Designing a Minibinder for 8-oxo-dGTP Diphosphatase, One Variant at a Time

The target is 8-oxo-dGTP diphosphatase from Gleimia.

Target sequence: MTPLLAPVVAAAIFNPHAKDPQILCAQRAYPDNLRGKWELPGGKVEPGEEYTTAIMREIREELRTEITLHSPILNPGSSDGSWPILNGRVMHVWLATCTTAPTHHDDHLAIRWCSFTEASHLDWLSPNIPIMKAAFQVLTEAKRTNSLRPLGNL

Starting minibinder: SSEREEEVRQLLKALESYKQNLEELRKEGGDPEEVEEIIKEIENSPLYRELVENNPELKKLFDEVKALLEEVKRRFEESQ

A model of the two together, with the target as the first chain:
């Protein structure tokens, strides 16, 4: 059965070469009421589309780069690991690395590589705040234990 | 089933949020396009049709939100 509202997929893209953990944060260009708010980049899953295909497509479209997916960022409060976001949708999130330097276009006003401290001062979409924090927690632990590994072509 | 009960609960909660958003747009002025797109997506969903058959409270709230949406659309169009 088709879900009531299409889920959103997003990438917490990290810089594997940064000494301190960094994640790419994106500043929304639209709609007007959300313009200037910060988010993890991503978009809606299309009918019949696998979630991992959707996130690769969205990042290619928005940031003009290819990503390699790493660990999912799972919400312990949900059975499928998804996070509640605006408008009654849910979001599935992965850590990822990109193959070339990302660039921003019509969807975003800006993109920034942020440490946790820097990210914490951005004006996030409110539901993205716990997700951003969880992404930094997973990334920090994985770097500390040297346990980051790609998921392959899922 | 418990899955359908959860879907109904989540949709009722979302509809209250859309109603609140539309009330703010009515007061402050603003384009309801994003809420309109969401309402259309829900209404066209086969799952929505299944849910309303067994949940008159859901149908009532959905219809209330649709009516408010049309009012906000009219006001926005008049303000342009």
């Amino acid at each position: 059965m088709t879900p009531l509202l299409a889920p959103v997929v997003a990438a917490a893209i990290f810089n594997p070469h940064a000494k301190d953990p960094q994640i790419l944060c994106a500043q929304r260009a639209y709609p007007d009421n959300l313009r200037g708010k910060w988010e993890l980049p991503g978009g809606k899953v299309e009918p019949g589309e696998e979630y991992t295909t959707a996130i690769m497509r969205e990042i290619r479209e928005e940031l003009r780069t290819e990503i390699t997916l790493h660990s999912p960022i799972l919400n312990p409060g949900s059975s499928d690991g998804s996070w509640p976001i605006l408008n009654g949708r849910v979001m599935h999130v992965w850590l990822a690395t990109c193959t070339t330097a990302p660039t921003h276009h019509d969807d975003h006003l800006a993109i920034r590589w942020c440490s946790f401290t820097e990210a914490s001062h951005l004006d996030w979409l409110s539901p993205n705040i716990p997700i951003m924090k969880a992404a930094f927690q997973v990334l920090t632990e994985a770097k500390r234990t040297n346990s980051l590994r790609p998921l392959g072509n899922l | 089933s418990s899955e359908r009960e959860e879907e109904v609960r989540q949709l009722l909660k979302a509809l209250e949020s859309y109603k609140q958003n539309l009330e703010e747009l009515r007061k402050e002025g603003g384009d309801p396009e994003e809420v309109e797109e969401i309402i259309k997506e829900i209404e066209n969903s086969p799952l929505y049709r299944e849910l309303v058959e067994n949940n008159p409270e859901l149908k009532k709230l959905f219809d209330e939100v649709k009516a408010l949406l049309e009012e906000v659309k009219r006001r926005f169009e008049e303000s342009q």

The structures and the changes in binding described here are all computed predictions; nothing has been measured.

Problem: What do A14V in helix 1, E41R in helix 2 and E50A in helix 3 do together to the starting design, which is the first current lead?

Solution: The triple variant is predicted to bind worse, so the lead stays as it is. In the lead, the binder's Glu41 packs against the target's Leu5, hydrogen-bonds to the backbone of Ala6 and forms a salt bridge with Arg89. Ala14 and Glu50 have no steady target contact. The variant's modelled pose is too uncertain to say what replaces these contacts. A likely contributor is charge, since E41R sets a positive side chain near the target's positive Arg89, but the three substitutions cannot be separated.

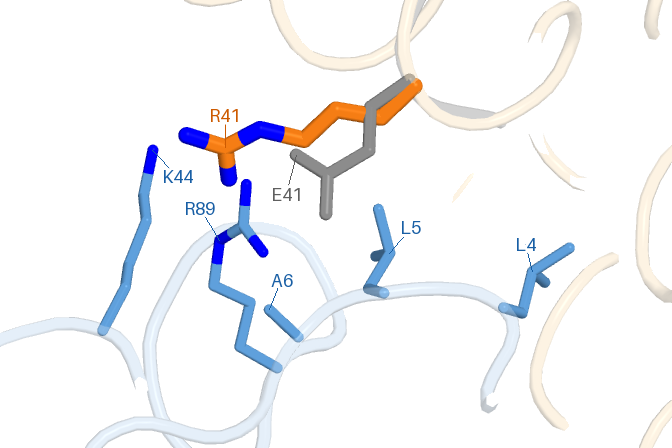
Close-up of E41R, with the variant laid onto the earlier design's pose: the old side chain is gray, the new one orange, and the target's Leu4, Leu5, Ala6, Lys44 and Arg89 are blue. Only one of the repeated predictions is pictured each time, with dashes for its possible hydrogen bonds; only those that persist from model to model count as bonds in the text.

Problem: How does the same lead respond to L11I in helix 1, E41V in helix 2 and E50M in helix 3?

Solution: This variant is also expected to be a weaker binder, and the lead is unchanged. Before the change, the binder's Leu11 packs on the target's Leu4, while Glu41 holds Leu5, the Ala6 backbone and Arg89. No reliable arrangement is predicted afterwards. Valine has no charge to offer Arg89, which may be part of the loss, though L11I and E50M came along with it and could matter too.

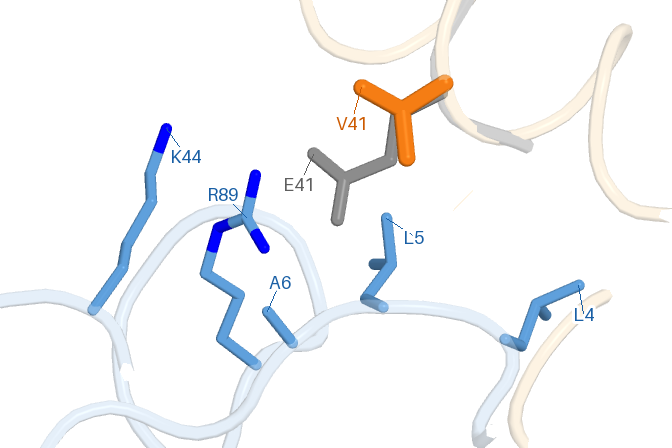
Close-up of E41V, with the variant laid onto the earlier design's pose and the target's Leu4, Leu5, Ala6, Lys44 and Arg89 shown.

Problem: What if only E37D is made, a substitution in helix 2 that keeps the negative charge but shortens the side chain?

Solution: The variant is predicted to bind worse, and the lead stays. Glu37 has no steady contact with the target in this design, and the model cannot place the variant with confidence. The contacts therefore do not explain the result. All that can be said is that keeping the charge is not enough here.

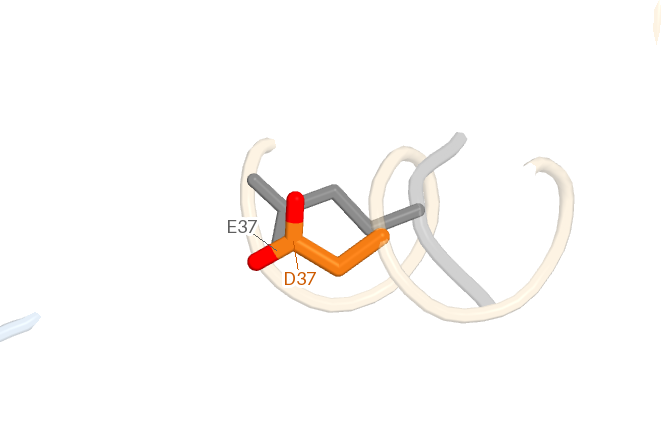
Close-up of E37D, with no target residue close enough to be drawn.

Problem: Position 50 in helix 3 has so far changed only in company. What does E50V do alone?

Solution: It is expected to bind about as well as the lead, which is kept. Neither Glu50 nor Val50 makes a steady target contact, which fits a position that matters little to the interface. The one contact gained is elsewhere, where the binder's Glu3 now packs on the target's Met1, and it brings no predicted benefit.

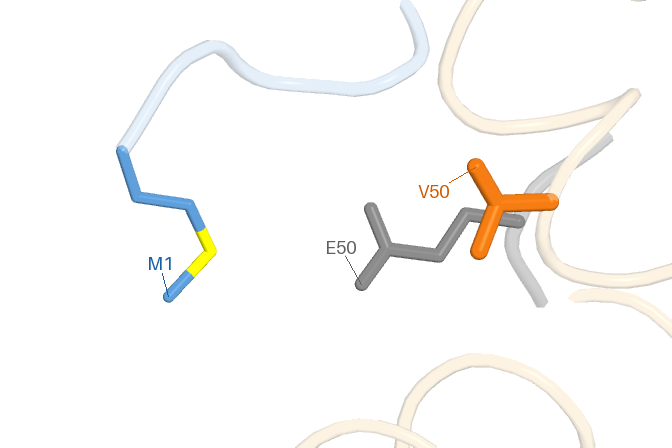
Close-up of E50V, with the target's Met1 shown.

Problem: What happens when I42Q in helix 2 is combined with L47Y and E50Y in helix 3?

Solution: The lead holds, because this variant is predicted to be a weaker binder. In the lead, Ile42 packs on the target's Leu5 and Leu47 packs on its Leu4, two greasy contacts, while Glu50 touches nothing steadily. The new pose is not dependable enough to read contacts from. Putting polar glutamine where isoleucine met leucine probably does not help, but the trio gives no way to assign the loss.

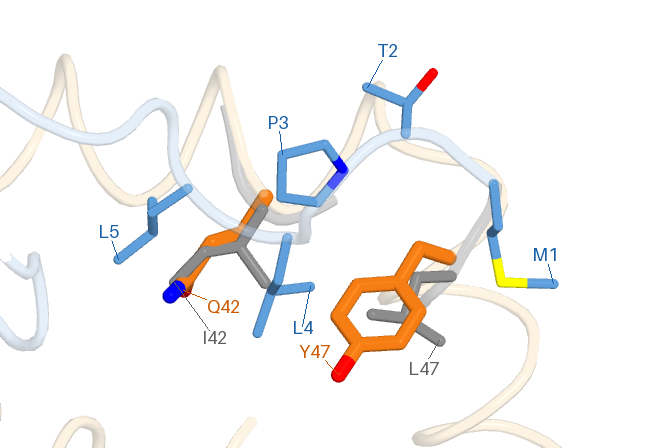
Close-up of L47Y and I42Q, with the variant laid onto the earlier design's pose and the target's Met1, Thr2, Pro3, Leu4 and Leu5 shown.

Problem: Can aspartate stand in for glutamate at position 41 of helix 2, as E41D alone?

Solution: It is expected to bind worse than the lead, which carries on unchanged. Glu41 combines packing on the target's Leu5, a hydrogen bond to the Ala6 backbone and a salt bridge with Arg89. For Asp41 no trustworthy pose emerges. Since aspartate carries the same charge, its shorter reach is the likeliest reason.

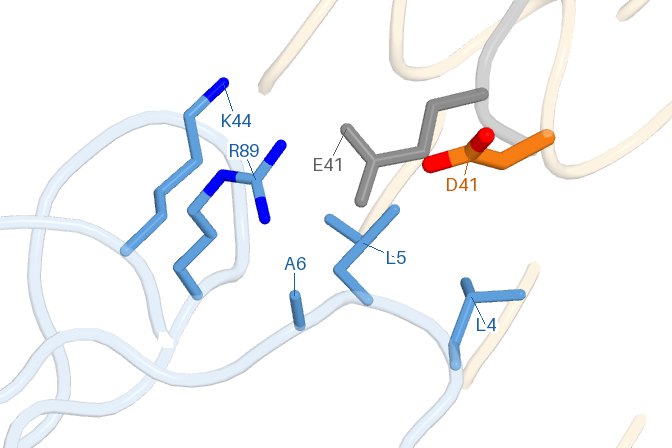
Close-up of E41D, with the target's Leu4, Leu5, Ala6, Lys44 and Arg89 shown.

Problem: How does L47M in helix 3, one hydrophobic side chain for another, compare with the lead?

Solution: The prediction is for weaker binding, so Leu47 stays. It packs on the target's Leu4, and the model gives no firm position for Met47. Both side chains are hydrophobic, so the loss may come down to shape, but the contacts do not settle it.

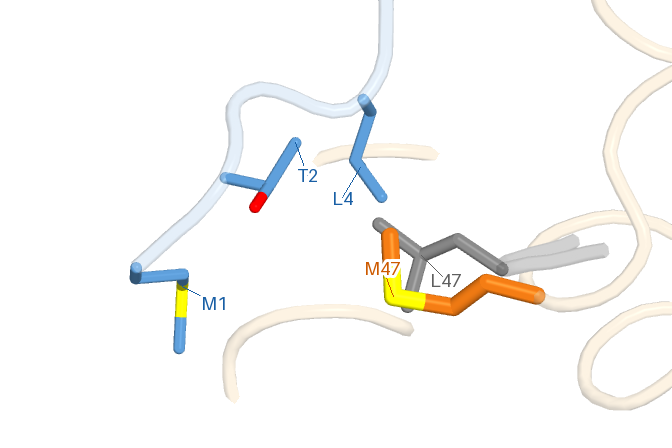
Close-up of L47M, with the target's Met1, Thr2 and Leu4 shown.

Problem: What do three substitutions along helix 1, Q10R, L11F and Y18L, do together?

Solution: This variant is predicted to bind far better and becomes the current lead, so Arg10, Phe11 and Leu18 are carried forward. Gln10 had no steady contact, whereas Arg10 forms a salt bridge with the target's Asp80 and a hydrogen bond to Ser82. Phe11 packs on Leu4, as Leu11 did. Tyr18 gives up its hydrogen bond to the Asn87 backbone, and Leu18 packs on Asn87 instead. Elsewhere, the binder's Glu3 packs on Met1, Glu6 hydrogen-bonds to Ser79 and Ala14 packs on Gly88. The new pairing of opposite charges at Asp80 is a plausible source of gain, but the three substitutions are not tested apart.

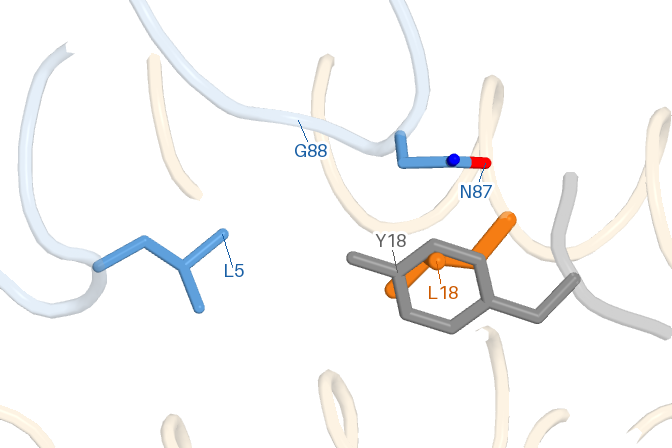
Close-up of Y18L, with the target's Leu5, Asn87 and Gly88 shown.

Problem: With leucine now at position 18 of helix 1, what does the larger, aromatic L18F do?

Solution: It is expected to be a weaker binder, and Leu18 is kept. Phe18 still packs on the target's Asn87, but its neighbors lose contacts: Ala14 no longer packs on Gly88, Ser17 no longer packs on Asn87, and Asn21 drops its hydrogen bond to Asn87. A new contact between the binder's Arg10 and the target's Val90 does not make up for this. Phenylalanine may simply be too bulky here.

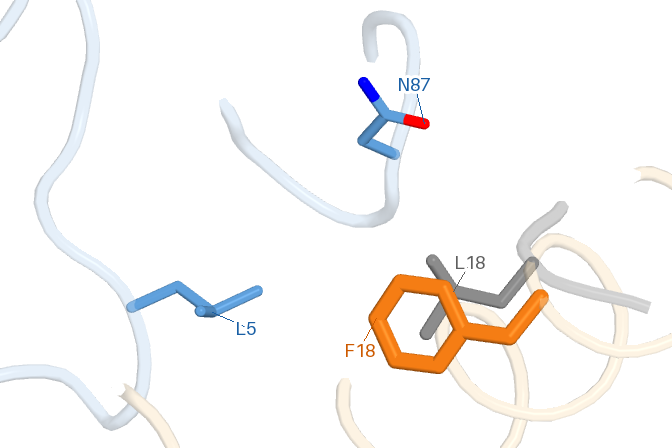
Close-up of L18F, with the target's Leu5 and Asn87 shown.

Problem: What does Y48I in helix 3 change, swapping an aromatic side chain for a smaller aliphatic one?

Solution: The variant is predicted to bind worse than the lead, which remains in place. Tyr48 only grazes the target's Leu4, and Ile48 has no steady contact at all. The hydrogen bond between the binder's Glu6 and the target's Ser79 also disappears. Losing the larger side chain's slight contact may contribute, though it looks like a small part to play.

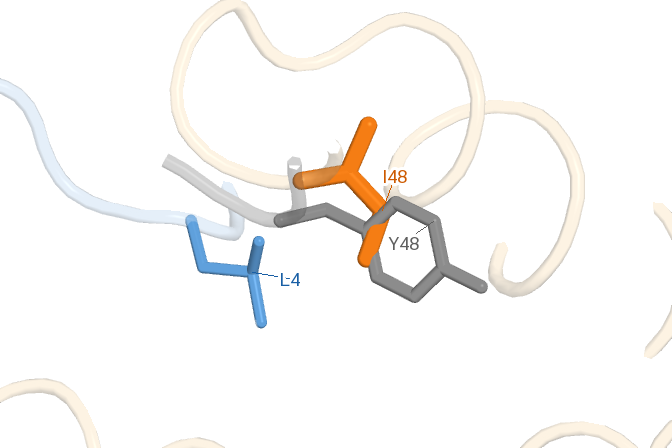
Close-up of Y48I, with the target's Leu4 shown.

Problem: Does E28S, which removes a negative charge near the end of helix 1, matter?

Solution: Predicted binding is about the same, and the lead is not replaced. Neither Glu28 nor Ser28 makes a steady contact with the target, and no other contact changes. The likely reading is that this position lies outside the working interface.

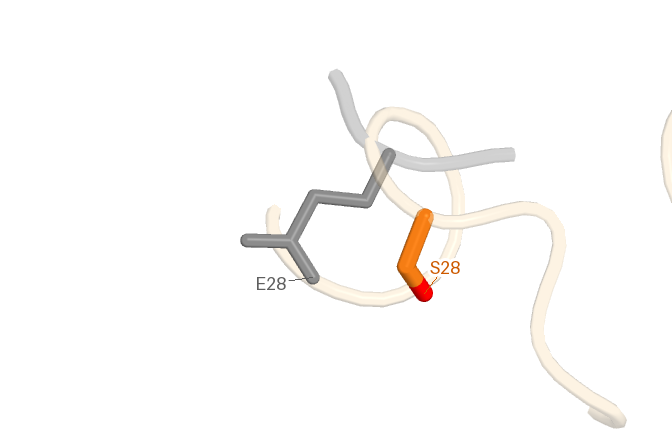
Close-up of E28S, with no target residue close enough to be drawn.

Problem: What follows from S45M, in the loop between helices 2 and 3, where a small polar side chain becomes a long hydrophobic one?

Solution: The variant is expected to be a far weaker binder, so Ser45 stays. This serine hydrogen-bonds to the backbone of the target's Pro3 and packs on Leu4. Methionine's side chain cannot make that hydrogen bond, and it is larger, which probably accounts for some of the loss. The variant's own pose is too unsure to show more.

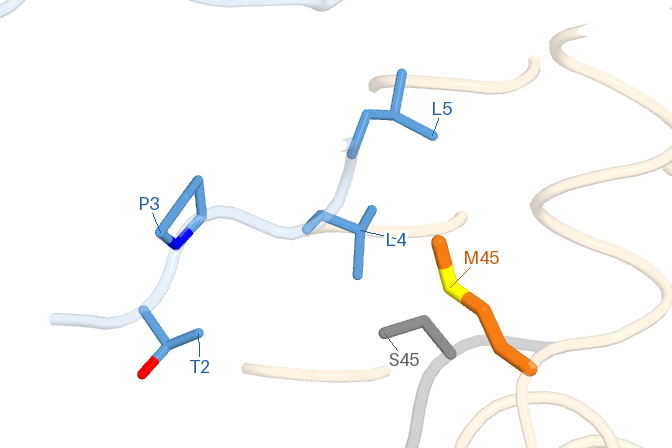
Close-up of S45M, with the target's Thr2, Pro3, Leu4 and Leu5 shown.

Problem: What does I38A do in helix 2, where a sizeable hydrophobic side chain is cut back to a methyl group?

Solution: It is predicted to bind better and is the new current lead, with Ala38 carried forward. Ile38 packs on the target's Leu5 and Asn87, while Ala38 makes only slight contact with Leu5, Asn87 and Arg89. The binder's Ser17 gains a hydrogen bond to the Gly88 backbone but stops packing on Asn87, and Glu3 no longer packs on Met1. The smaller side chain may let the surroundings fit better, an inference the contact changes only partly support.

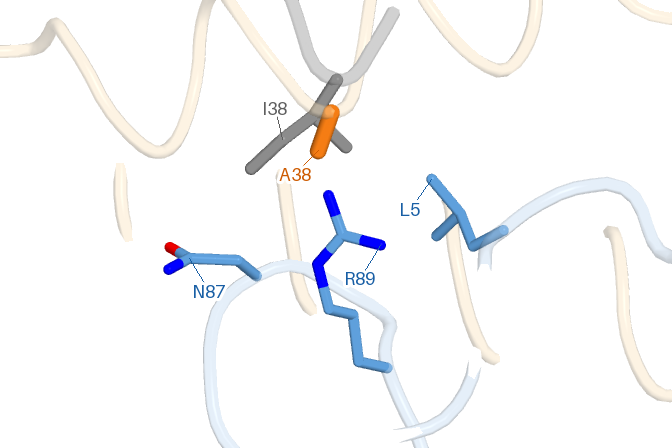
Close-up of I38A, with the target's Leu5, Asn87 and Arg89 shown.

Problem: How does the lead take F11L in helix 1, V35L in helix 2 and L47E in helix 3, all at once?

Solution: Binding is predicted to be far worse, and none of the three is kept. Leu11 still packs on the target's Leu4 as Phe11 did, and Leu35 packs on Asn87, which Val35 only brushes. Leu47, however, packs on Met1 and Leu4, and Glu47 has no steady contact. The binder's Arg10 also loses its salt bridge with Asp80, and the Ala14 and Ser17 contacts with Gly88 go. A charged side chain facing hydrophobic Met1 and Leu4 is a reasonable suspect, not a proven one.

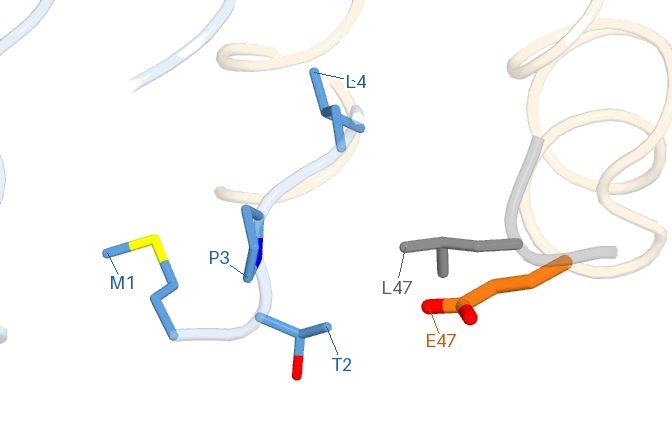
Close-up of L47E, with the target's Met1, Thr2, Pro3 and Leu4 shown.

Problem: What does V35L in helix 2 do without the other two?

Solution: Alone, it is expected to bind worse than the lead, though not by as much as the trio, so Val35 stays. Leu35 packs on the target's Asn87 where Val35 has only light contact. By contacts alone this should help, so they do not explain the result. It does show that V35L is unfavorable in its own right, while F11L and L47E remain unseparated.

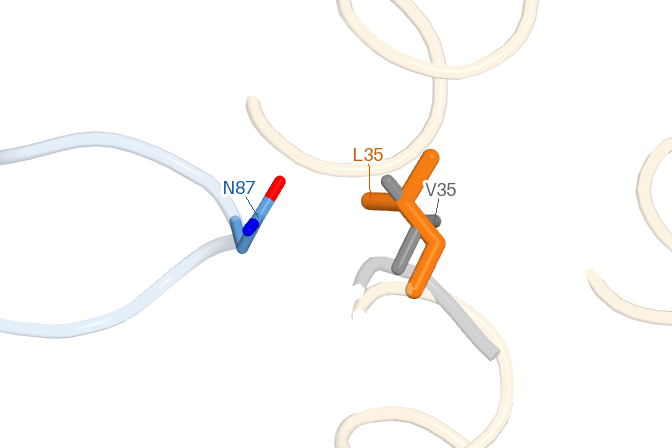
Close-up of V35L, with the target's Asn87 shown.

Problem: What is the combined effect of A14P in helix 1 with E37M and E41Q in helix 2?

Solution: This variant is predicted to be a far weaker binder, and the lead is untouched. Ala14 packs on the target's Gly88, Glu37 lightly touches Lys44, and Glu41 holds Leu5, the Ala6 backbone and Arg89. None of the replacements can be placed reliably. Proline tends to disrupt a helix, so A14P may be costly, but the other two remove negative charges near Lys44 and Arg89, and the blame cannot be divided.

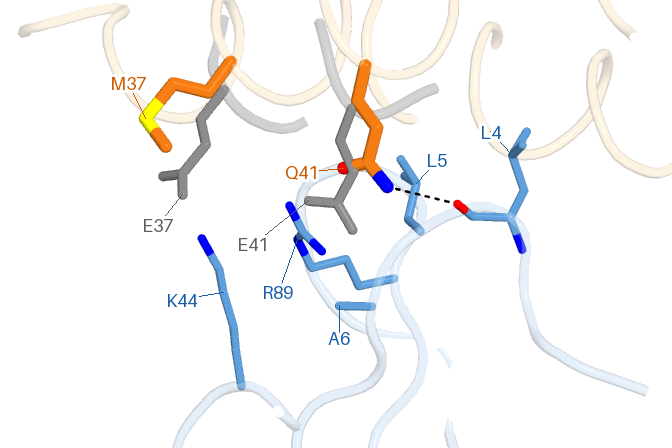
Close-up of E41Q and E37M, with the target's Leu4, Leu5, Ala6, Lys44 and Arg89 shown.

Problem: What does L25Y in helix 1 do, replacing an aliphatic side chain with an aromatic one that carries a hydroxyl?

Solution: It is expected to be a stronger binder and takes over as the current lead, carrying Tyr25 forward. Leu25 barely reaches the target's Asn33, while Tyr25 hydrogen-bonds to it. A side chain with a polar group plausibly suits a polar asparagine better than leucine does.

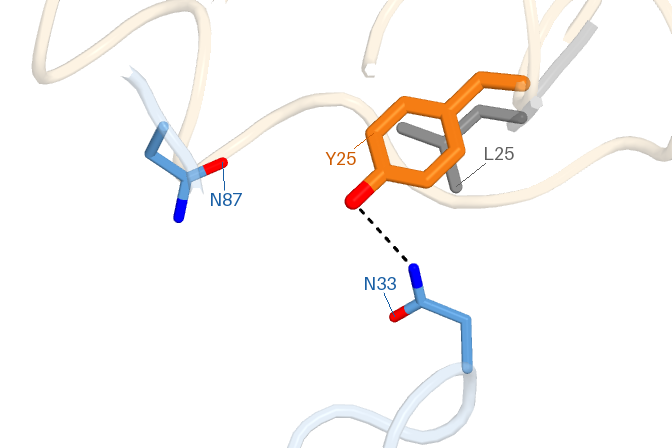
Close-up of L25Y, with the target's Asn33 and Asn87 shown.

Problem: How do E34D and E41Q in helix 2 fare alongside Y48W in helix 3?

Solution: The prediction is for far worse binding, and the lead stays. Asp34 keeps the hydrogen bond to the target's Asn87 but loses Glu34's packing on Pro31. Gln41 keeps Leu5 and the Ala6 backbone, but has a hydrogen bond to Arg89 in place of the salt bridge. Trp48 loses Tyr48's faint touch on Leu4. The whole pose shifts, and the binder's Arg10 leaves Asp80 for Met1, Thr2 and Leu4. Losing the charge at position 41 may weaken the hold on Arg89, though the three substitutions remain entangled.

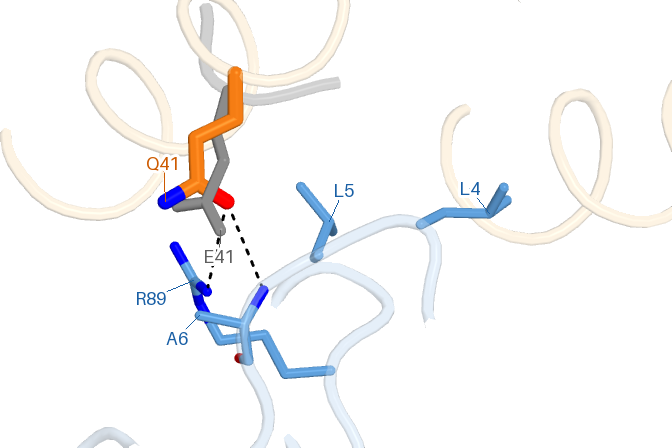
Close-up of E41Q, with the target's Leu4, Leu5, Ala6 and Arg89 shown.

Problem: What does E41M do by itself in helix 2, with a side chain of similar length but no charge?

Solution: It is predicted to bind far worse, so Glu41 is retained. Met41 only skims the target's Leu4, Leu5 and Arg89, and both the salt bridge and the hydrogen bond to the Ala6 backbone are gone. Nearby, the binder's Glu34 switches from Pro31 and Asn87 to a salt bridge with Lys44, and Leu51 lets go of Leu4. The missing negative charge opposite Arg89 is the likely root of the loss.

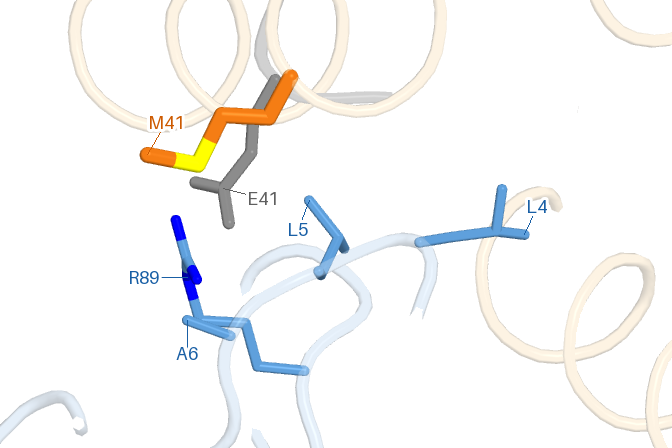
Close-up of E41M, with the target's Leu4, Leu5, Ala6 and Arg89 shown.

The best design overall is the L25Y variant, which carries Q10R, L11F, Y18L, I38A and L25Y and is predicted to bind far better than the starting design.

Final design: SSEREEEVRRFLKALESLKQNLEEYRKEGGDPEEVEEAIKEIENSPLYRELVENNPELKKLFDEVKALLEEVKRRFEESQ

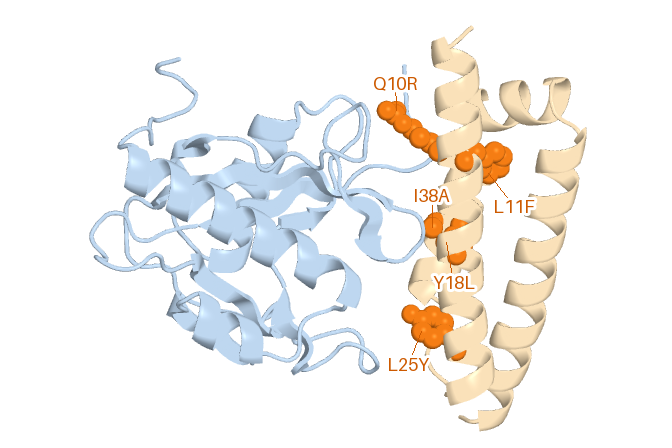
The whole final complex, with the target in pale blue, the binder in pale orange and the side chains that differ from the start as orange spheres.

What does this target want from a binder? The predictions favor, above all, a glutamate at position 41, where it meets Leu5, the Ala6 backbone and Arg89. Every replacement tried there comes out worse, and the two tested alone suggest why: aspartate has the charge but less reach, and methionine has similar length but no charge.

The target's Met1, Leu4 and Leu5 favor hydrophobic partners. Leu47 is the safest choice at its position, since methionine alone is predicted to be worse; tyrosine and glutamate also fail there, but only in combinations. Phe11 and Ile42 fit the same pattern with less certainty, because neither was tested alone. The loop beside them favors the small, polar Ser45, and a bulky methionine should be avoided.

Along helix 1, Arg10 suits the acidic Asp80, though its benefit is not separated from that of its companions. Leu18 is favored over phenylalanine near Asn87, and Tyr25 over leucine near Asn33. In helix 2, small Ala38 is favored over isoleucine, and Val35 over leucine, so added bulk on this face deserves caution. Glu37 is best left alone: even aspartate is predicted to be worse, and in the final model the glutamate forms a salt bridge with Lys44. Positions 28 and 50 look tolerant, as the single substitutions there change little.